User: Which surface of the target does this minibinder cover? The target is a VbhA family antitoxin from Clavibacter michiganensis.

Target: MVEKFEIEQRWPELFVGLDEVQRRAVVQSLASAWHEGWVPNREDVENLTEEARGAIDREEYLRRADAAAERRIQAAASSL

Starting binder: LKEKIKRIKKIIKEAIKEIDELEKILEEKIDDDDDDDDDDDDDIFIKILKMFINYLKANLSNLYSKYMYYEYEFVINQ

Modelled complex:
Amino acid sequence: MVEKFEIEQRWPELFVGLDEVQRRAVVQSLASAWHEGWVPNREDVENLTEEARGAIDREEYLRRADAAAERRIQAAASSL
Amino acid sequence: LKEKIKRIKKIIKEAIKEIDELEKILEEKIDDDDDDDDDDDDDIFIKILKMFINYLKANLSNLYSKYMYYEYEFVINQ
């Protein structure tokens, strides 16, 4: 489990439309984060692949990251 | 770019260490409370600690997103 990083097999639909260079760069970037303790999840992979294919720009990518963090904070506060 | 990646990686490692330390405190506090007859103050402390840990985890998730973005930019421009 932890020794294998098969991100493309988990959400293959998210990699549609990436050329070989983009696909390899995304996979390598996700693997690097995974080695630092990142827990794979669909939303993070979707956001990076959409940025890689040019569907969103840097500002929108960072805005989505901030919004996801805000949602997590609000959800935790509501459950207390 | 390479230096920014190194900096974010260091911040991530420090955040993981802090979260781990706080989760150990949380586990010890929960174990100690099973036999106490007056738990109201401990319940409030536990709630606040859980909120702070979740806040730190949310910030860590954001750091991973930035890390992955800059790693992608570095790799694609090789």

Advisor: It covers a mostly helical surface, running from target Val21 past the Gly37–Trp38 loop and Tyr61 to Leu80. The binder's second helix makes most of the contacts, while its first reaches target Glu36. All structures and binding effects here come from computation, not measurement.

User: With the starting binder as the baseline, what does Lys9→Met/Lys13→Ala/Ser61→Asn do?

Advisor: Lys9 rests against target Glu36, Lys13 grazes it, and Ser61 hydrogen-bonds to target Arg72. The predicted effect is negative. Asn61 keeps that bond, but Met9 hardly reaches Glu36 and Ala13 loses contact. Removing positive charge near this acid may be the cost.

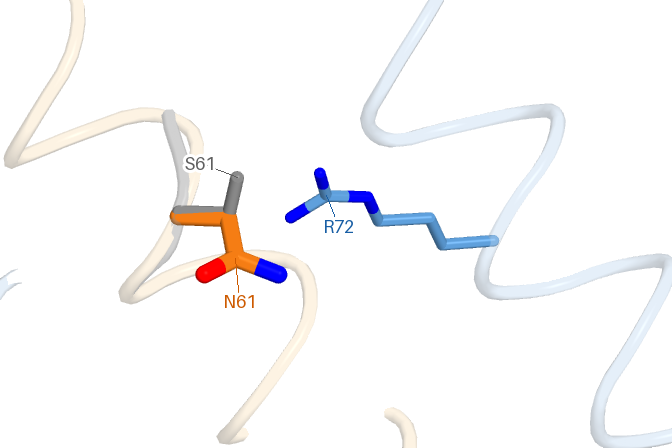
Ser61→Asn beside target Arg72, with the old side chain gray, the new one orange and the target blue. Dashes in these pictures mark polar contacts in a single prediction; the text counts only contacts that most of the models share.

User: What about Lys9→Arg/Ile12→Val/Ala58→Lys?

Advisor: Lys9 and, faintly, Ile12 touch target Glu36; Ala58 sits against target Ala69 and Ile73. Predicted affinity falls sharply. Arg9 forms a salt bridge with Glu36, and Lys58 with target Asp66 and Glu70, yet binder Tyr55 loses Ile73. The long lysine may disturb close helix packing.

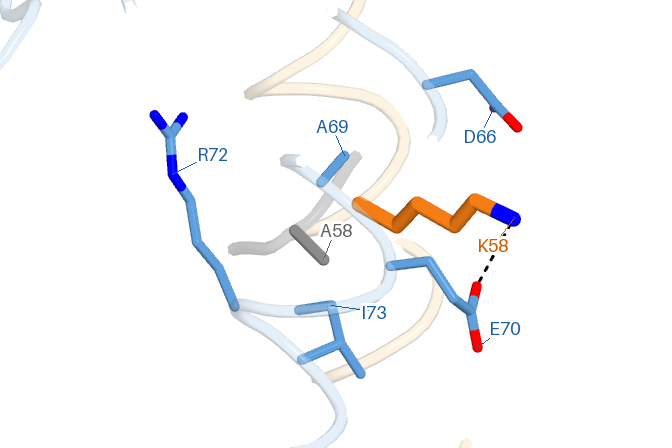
Ala58→Lys among target Asp66, Ala69, Glu70 and Ile73.

User: And Lys66→Tyr/Tyr67→Trp/Tyr72→Trp?

Advisor: Lys66 touches target Leu62, Tyr67 covers target Ser32, Ala33 and Glu36, and Tyr72 meets target Ala25, Val26, Ser29 and Ala52. This design is a much poorer predicted binder. The pose shifts and none of the new rings holds a steady contact, suggesting too much bulk.

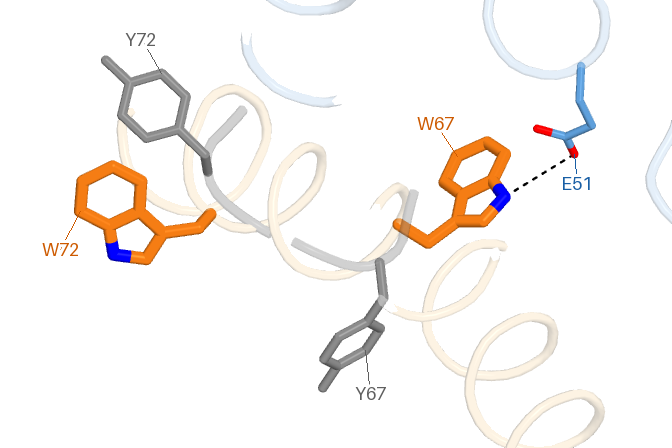
Tyr72→Trp/Tyr67→Trp with target Glu51, the old binder overlaid on the new pose.

User: How does Asn62→Arg/Tyr64→Lys/Tyr67→Val fare?

Advisor: Asn62 hydrogen-bonds to target Ala65 and Asp66, Tyr64 to the target backbone from Glu36 to Trp38, and Tyr67 to target Ser32. The predicted loss is large. The binder docks differently, with Arg62 on target Ala69 and Lys64 and Val67 disengaged. The two rings probably help set the original pose.

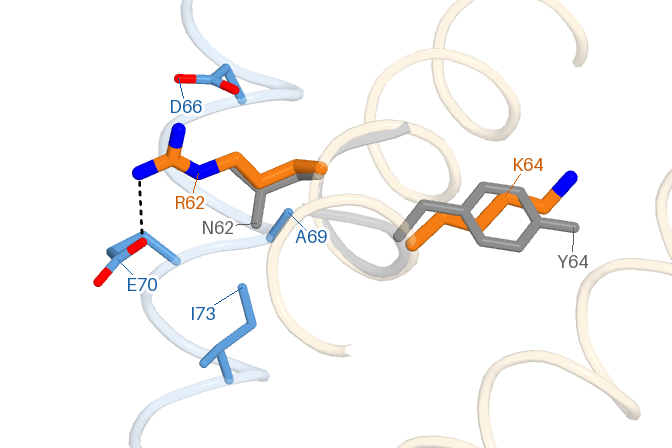
Asn62→Arg/Tyr64→Lys with target Asp66, Ala69 and Ile73, the old binder overlaid on the new pose.

User: What happens with Tyr64→Lys/Tyr69→Trp/Glu71→Asp?

Advisor: Tyr64 lies along the target loop, Tyr69 against target Glu51, Arg58 and Tyr61, and Glu71 against target Ser29 and Ser32. The predicted effect is strongly negative. Trp69 keeps its partners, but Lys64 loses target Glu36 and Asp71 loses Ser32. Thinner loop coverage or the larger ring could be responsible.

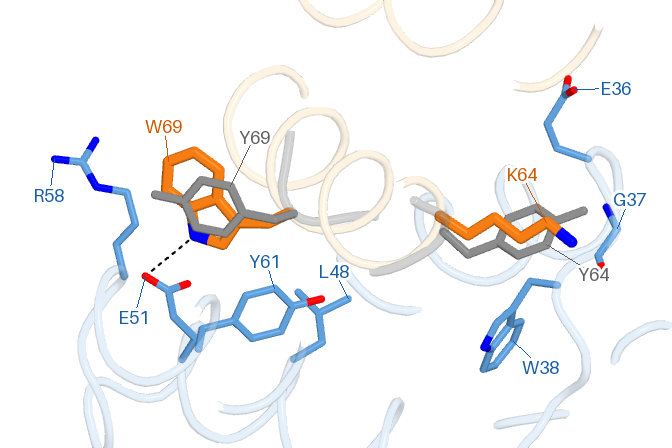
Tyr64→Lys/Tyr69→Trp with target Gly37, Trp38, Glu51 and Tyr61.

User: And Lys9→Tyr/Asn62→Gln/Tyr69→Glu?

Advisor: Lys9 meets target Glu36, Asn62 target Ala65 and Asp66, and Tyr69 target Glu51, Arg58 and Tyr61. Predicted affinity falls. Tyr9 stays on Glu36, while Gln62 loses the Ala65 backbone bond. Glu69 pairs with Arg58 but also approaches Glu51, so repulsion may offset the salt bridge.

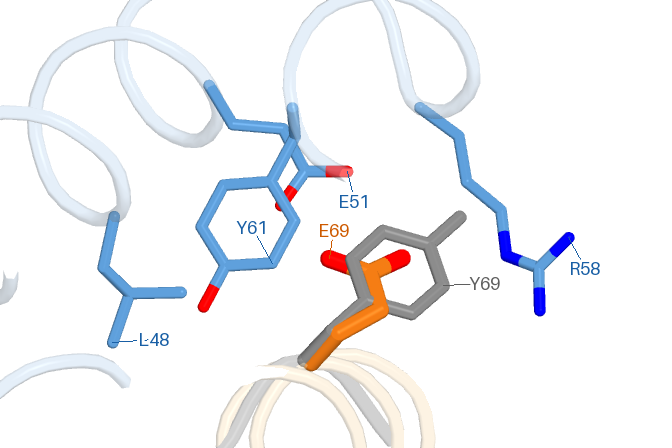
Tyr69→Glu among target Glu51, Arg58 and Tyr61.

User: What does Met68→Phe/Tyr69→Phe/Ile76→Val do?

Advisor: Met68 nestles among target Leu30, Ala33, Trp38 and Asp44, Tyr69 adjoins target Tyr61, and Ile76 covers target Val21, Gln22 and Ala25. The result is a predicted loss. Phe68 adds target Ser29 and Leu48, and Phe69 keeps its partners, but Val76 only brushes Ala25. Lost packing there, or crowding by Phe68, may explain it.

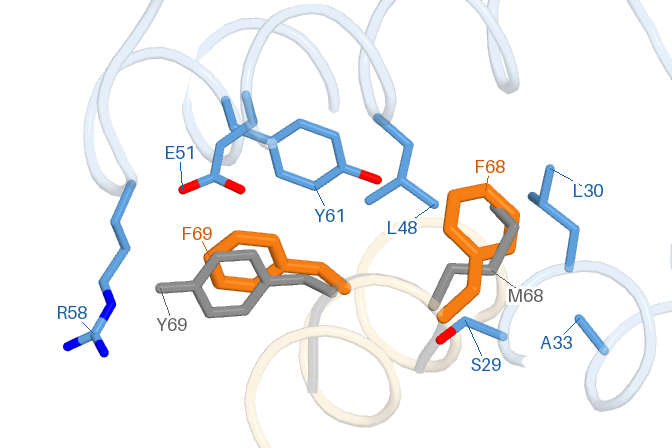
Met68→Phe/Tyr69→Phe with target Leu30, Ala33, Leu48 and Tyr61.

User: How about Met51→Pro/Ser65→Ile/Ile76→Lys?

Advisor: Met51 touches target Leu80, Ser65 target Tyr61, and Ile76 the patch around target Val21. This is a poorer predicted binder. Ile65 adds target Asp44 and Ala65, but Lys76 scarcely reaches its patch and binder Tyr64 loses hydrogen bonds to the loop. Proline may also strain the helix.

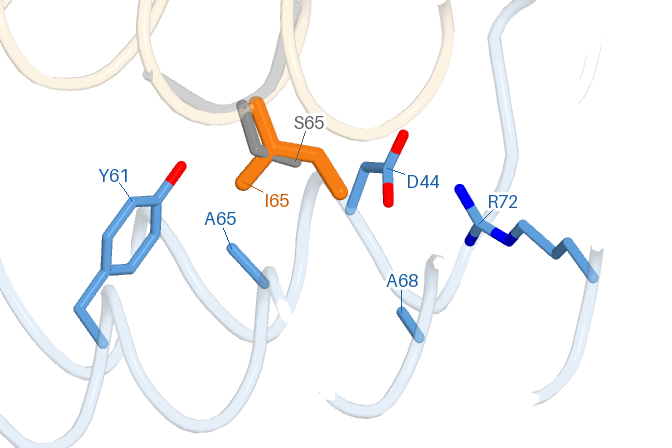
Ser65→Ile beside target Asp44, Tyr61 and Ala65.

User: And Lys9→Arg/Tyr64→Phe/Met68→Ile?

Advisor: Lys9 meets target Glu36, Tyr64 bonds to the loop backbone, and Met68 occupies the pocket by target Leu30. Predicted affinity is about unchanged, so the baseline stays. Arg9 gains a salt bridge to Glu36, Ile68 reaches target Leu48, and Phe64 covers the loop without hydrogen bonds. The ring may matter more than its hydroxyl, though the other substitutions could be compensating.

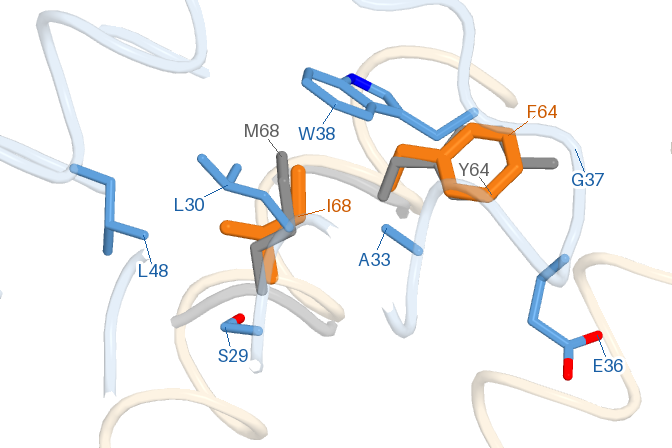
Met68→Ile/Tyr64→Phe with target Leu30, Gly37, Trp38 and Leu48.

User: What comes of Tyr69→Phe/Tyr70→Ala/Glu71→Ala?

Advisor: Tyr69 leans on target Glu51, Arg58 and Tyr61; Tyr70 hydrogen-bonds to Arg58, and Glu71 to target Ser32. The predicted effect is roughly neutral, and the baseline stands. Phe69 preserves the packing while both bonds vanish, suggesting that they contribute little.

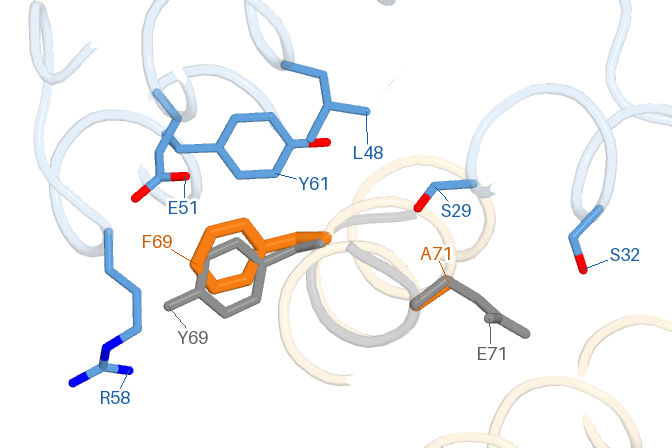
Tyr69→Phe/Glu71→Ala with target Ser29, Ser32, Arg58 and Tyr61.

User: And Tyr67→Arg/Glu71→Asp/Ile76→Ala?

Advisor: Tyr67 and Glu71 both hydrogen-bond to target Ser32, and Ile76 covers the target's Val21 patch. Predicted affinity falls. Arg67 keeps its bond and pairs with target Glu36, but Asp71 retains only target Ser29 and Ala76 barely reaches the surface. A salt bridge apparently cannot replace the lost packing.

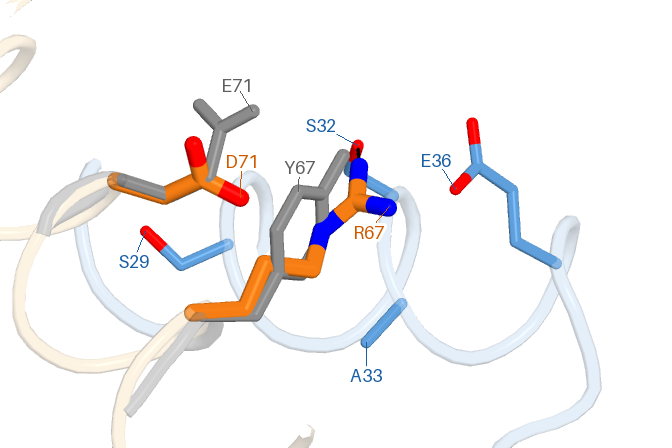
Tyr67→Arg/Glu71→Asp with target Ser29, Ser32 and Glu36.

User: What about Ile12→Met/Glu71→Pro/Ile76→Met?

Advisor: Ile12 grazes target Glu36, Glu71 meets target Ser29 and Ser32, and Ile76 covers target Val21, Gln22 and Ala25. There is a large predicted loss. No reliable pose emerges, so contacts cannot explain it, although proline could disrupt the binding helix.

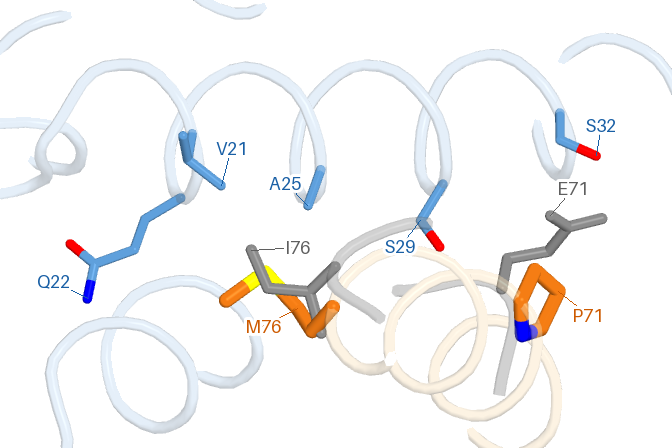
Ile76→Met/Glu71→Pro with target Val21, Ala25, Ser29 and Ser32.

User: How does Lys13→Arg/Met51→Leu/Asn54→Ile fare?

Advisor: Lys13 brushes target Glu36, Met51 touches target Leu80, and Asn54 target Ala76. Predicted affinity rises, and this design becomes the baseline. Arg13 forms a salt bridge with Glu36, Leu51 meets target Ala77 and Leu80, and Ile54 spans target Ile73, Ala76 and Leu80. Nonpolar side chains plausibly suit this greasy stretch, though no substitution can take sole credit.

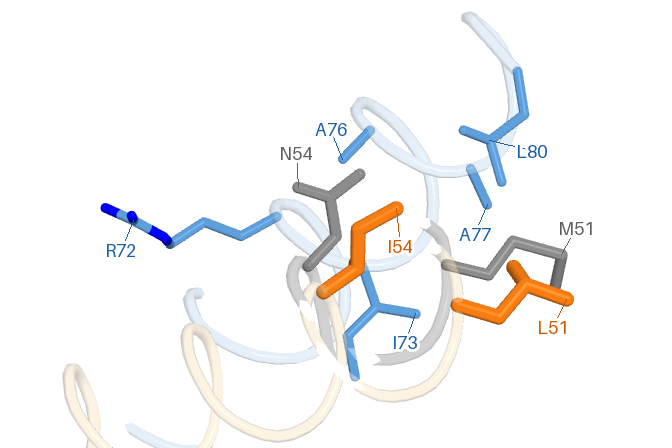
Asn54→Ile/Met51→Leu against target Ile73, Ala76, Ala77 and Leu80.

User: What does Tyr69→Asn/Tyr70→Gln/Ile76→Met do?

Advisor: Tyr69 rests on target Glu51, Arg58 and Tyr61, Tyr70 lies by Arg58, and Ile76 by target Val21. The predicted effect is strongly negative. The binder cannot be placed with confidence. Losing the ring at 69 may matter, though Met76 also appears in the earlier design that lacks a reliable pose.

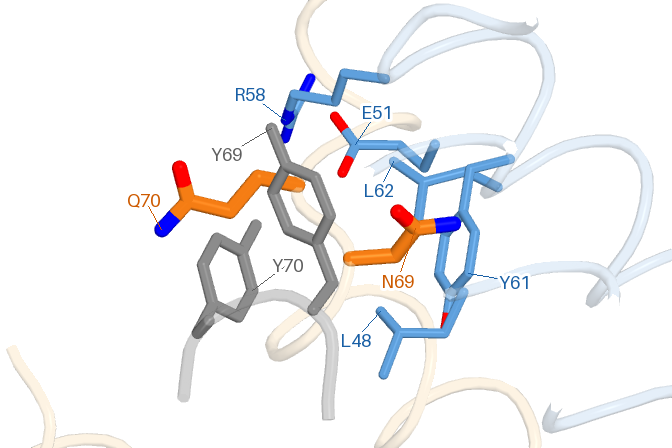
Tyr69→Asn/Tyr70→Gln overlaid on the baseline pose, with target Glu51, Arg58 and Tyr61.

User: And Ala58→Gly/Glu71→Ile/Glu73→Gln?

Advisor: Ala58 touches target Ala69 and Ile73, Glu71 meets target Ser29 and Ser32, and Glu73 sits near the like charge of target Glu51. This is a better predicted binder and the new baseline. Gln73 hydrogen-bonds to Glu51, Ile71 rests on Ser29, and Gly58 makes only faint contact. Relieving repulsion may outweigh the hydrogen bonds lost elsewhere.

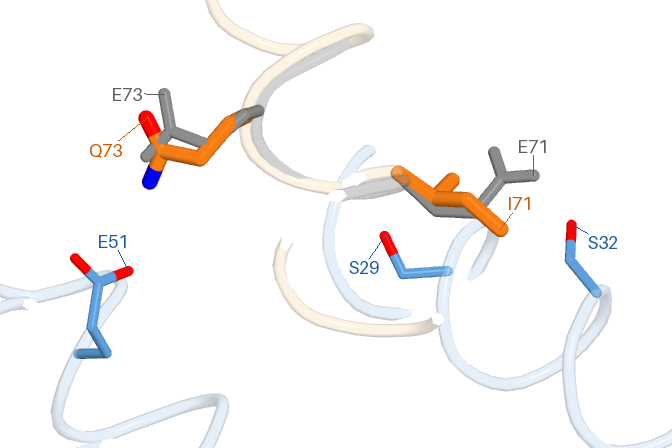
Glu71→Ile/Glu73→Gln with target Ser29, Ser32 and Glu51.

User: What happens with Lys9→Met/Leu51→Tyr/Tyr72→Phe?

Advisor: Lys9 touches target Glu36, Leu51 target Leu80, and Tyr72 target Ala25, Val26, Ser29 and Ala52. Predicted affinity falls steeply. Met9 nearly loses Glu36, but Tyr51 and Phe72 keep their partners, and Phe72 adds target Leu48. The contacts do not explain so large a drop.

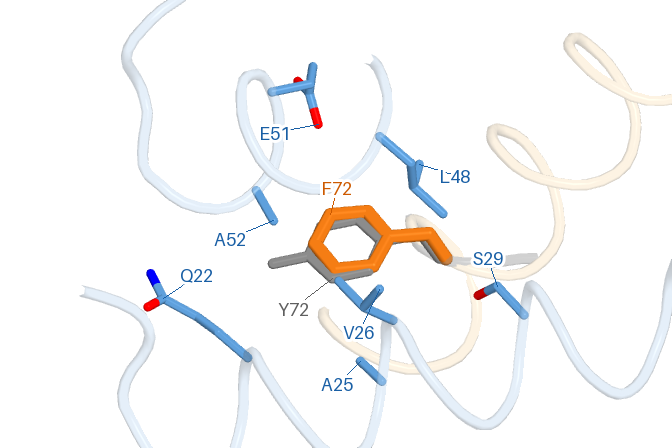
Tyr72→Phe among target Ala25, Val26, Leu48 and Ala52.

User: How about Lys9→Arg/Lys47→Tyr/Asn62→Leu?

Advisor: Lys9 meets target Glu36, Lys47 grazes target Leu80, and Asn62 hydrogen-bonds to target Asp66. Predicted affinity holds about level, leaving the baseline in place. Arg9 stays on Glu36, Tyr47 settles on Leu80, and Leu62 lies against target Ala65 and Asp66. Added packing may balance the missing bond.

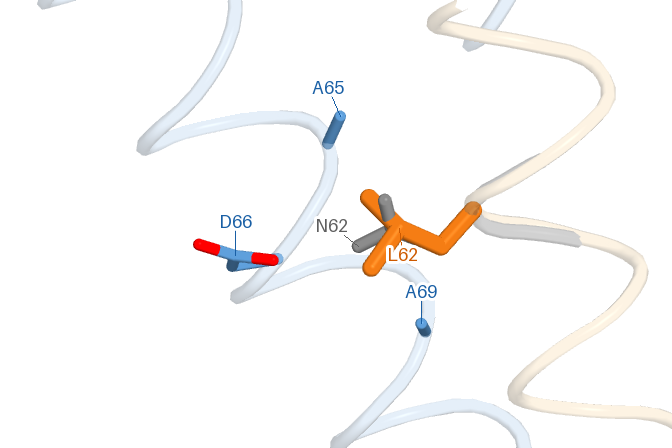
Asn62→Leu beside target Ala65, Asp66 and Ala69.

User: And Lys9→Arg/Asn62→Leu/Tyr67→Phe?

Advisor: Lys9 and Asn62 meet target Glu36 and Asp66 respectively, while Tyr67 covers target Ser32, Ala33 and Glu36. The predicted loss is large, with no dependable pose. The first two substitutions are tolerated alongside Tyr47, so suspicion falls on removing Tyr67's hydroxyl. However, it makes no hydrogen bond to the target in the baseline, and Tyr47 could be masking a cost.

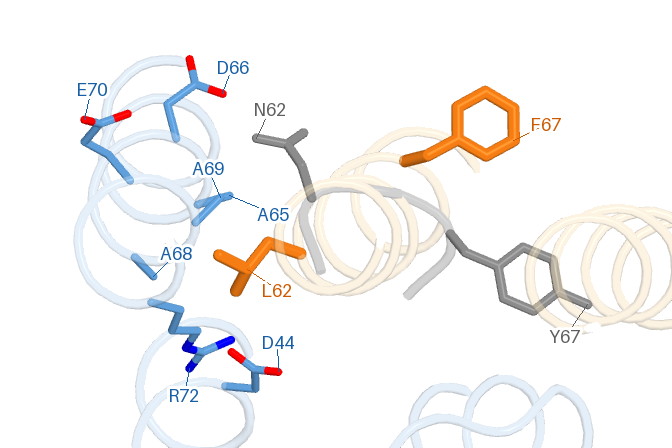
Asn62→Leu/Tyr67→Phe overlaid on the baseline pose, with target Ala65, Asp66 and Ala69.

User: Which design is best overall?

Advisor: The best predicted binder combines Lys13→Arg/Met51→Leu/Asn54→Ile with Ala58→Gly/Glu71→Ile/Glu73→Gln, and its interface is modelled with confidence.

Final binder: LKEKIKRIKKIIREAIKEIDELEKILEEKIDDDDDDDDDDDDDIFIKILKLFIIYLKGNLSNLYSKYMYYIYQFVINQ

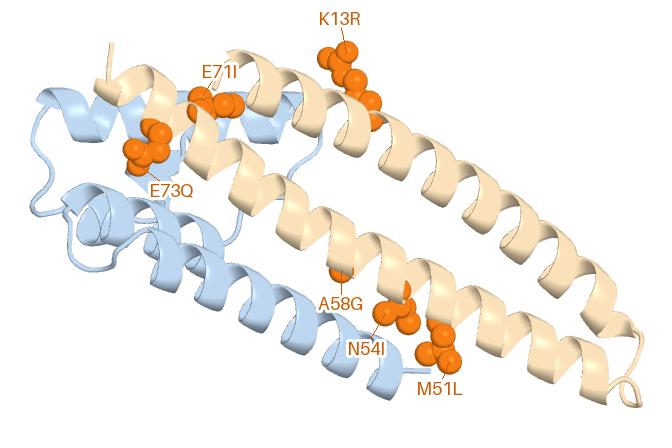
The final complex, with the target pale blue, the binder pale orange and side chains that differ from the start as orange spheres.

User: What does this target want from a binder?

Advisor: The predictions favor a helix with an aromatic core: a ring at binder position 64 over the target loop, Tyr67 beside target Ala33, tyrosine or phenylalanine at 69 against target Tyr61, and Tyr72 by target Val26. They also favor nonpolar side chains around it: methionine or isoleucine at 68, Ile76 on target Val21, and Leu51 and Ile54 toward target Leu80. Positive charge at binder positions 9 and 13 appears to suit target Glu36, as neutral Gln73 suits target Glu51.

Because the substitutions come in groups, each preference is an inference. With that caution, the predictions argue against prolines in the binding helix, tryptophans in the aromatic core, lysine at 58 or 64, shorter side chains at 76, and acids facing target Glu51.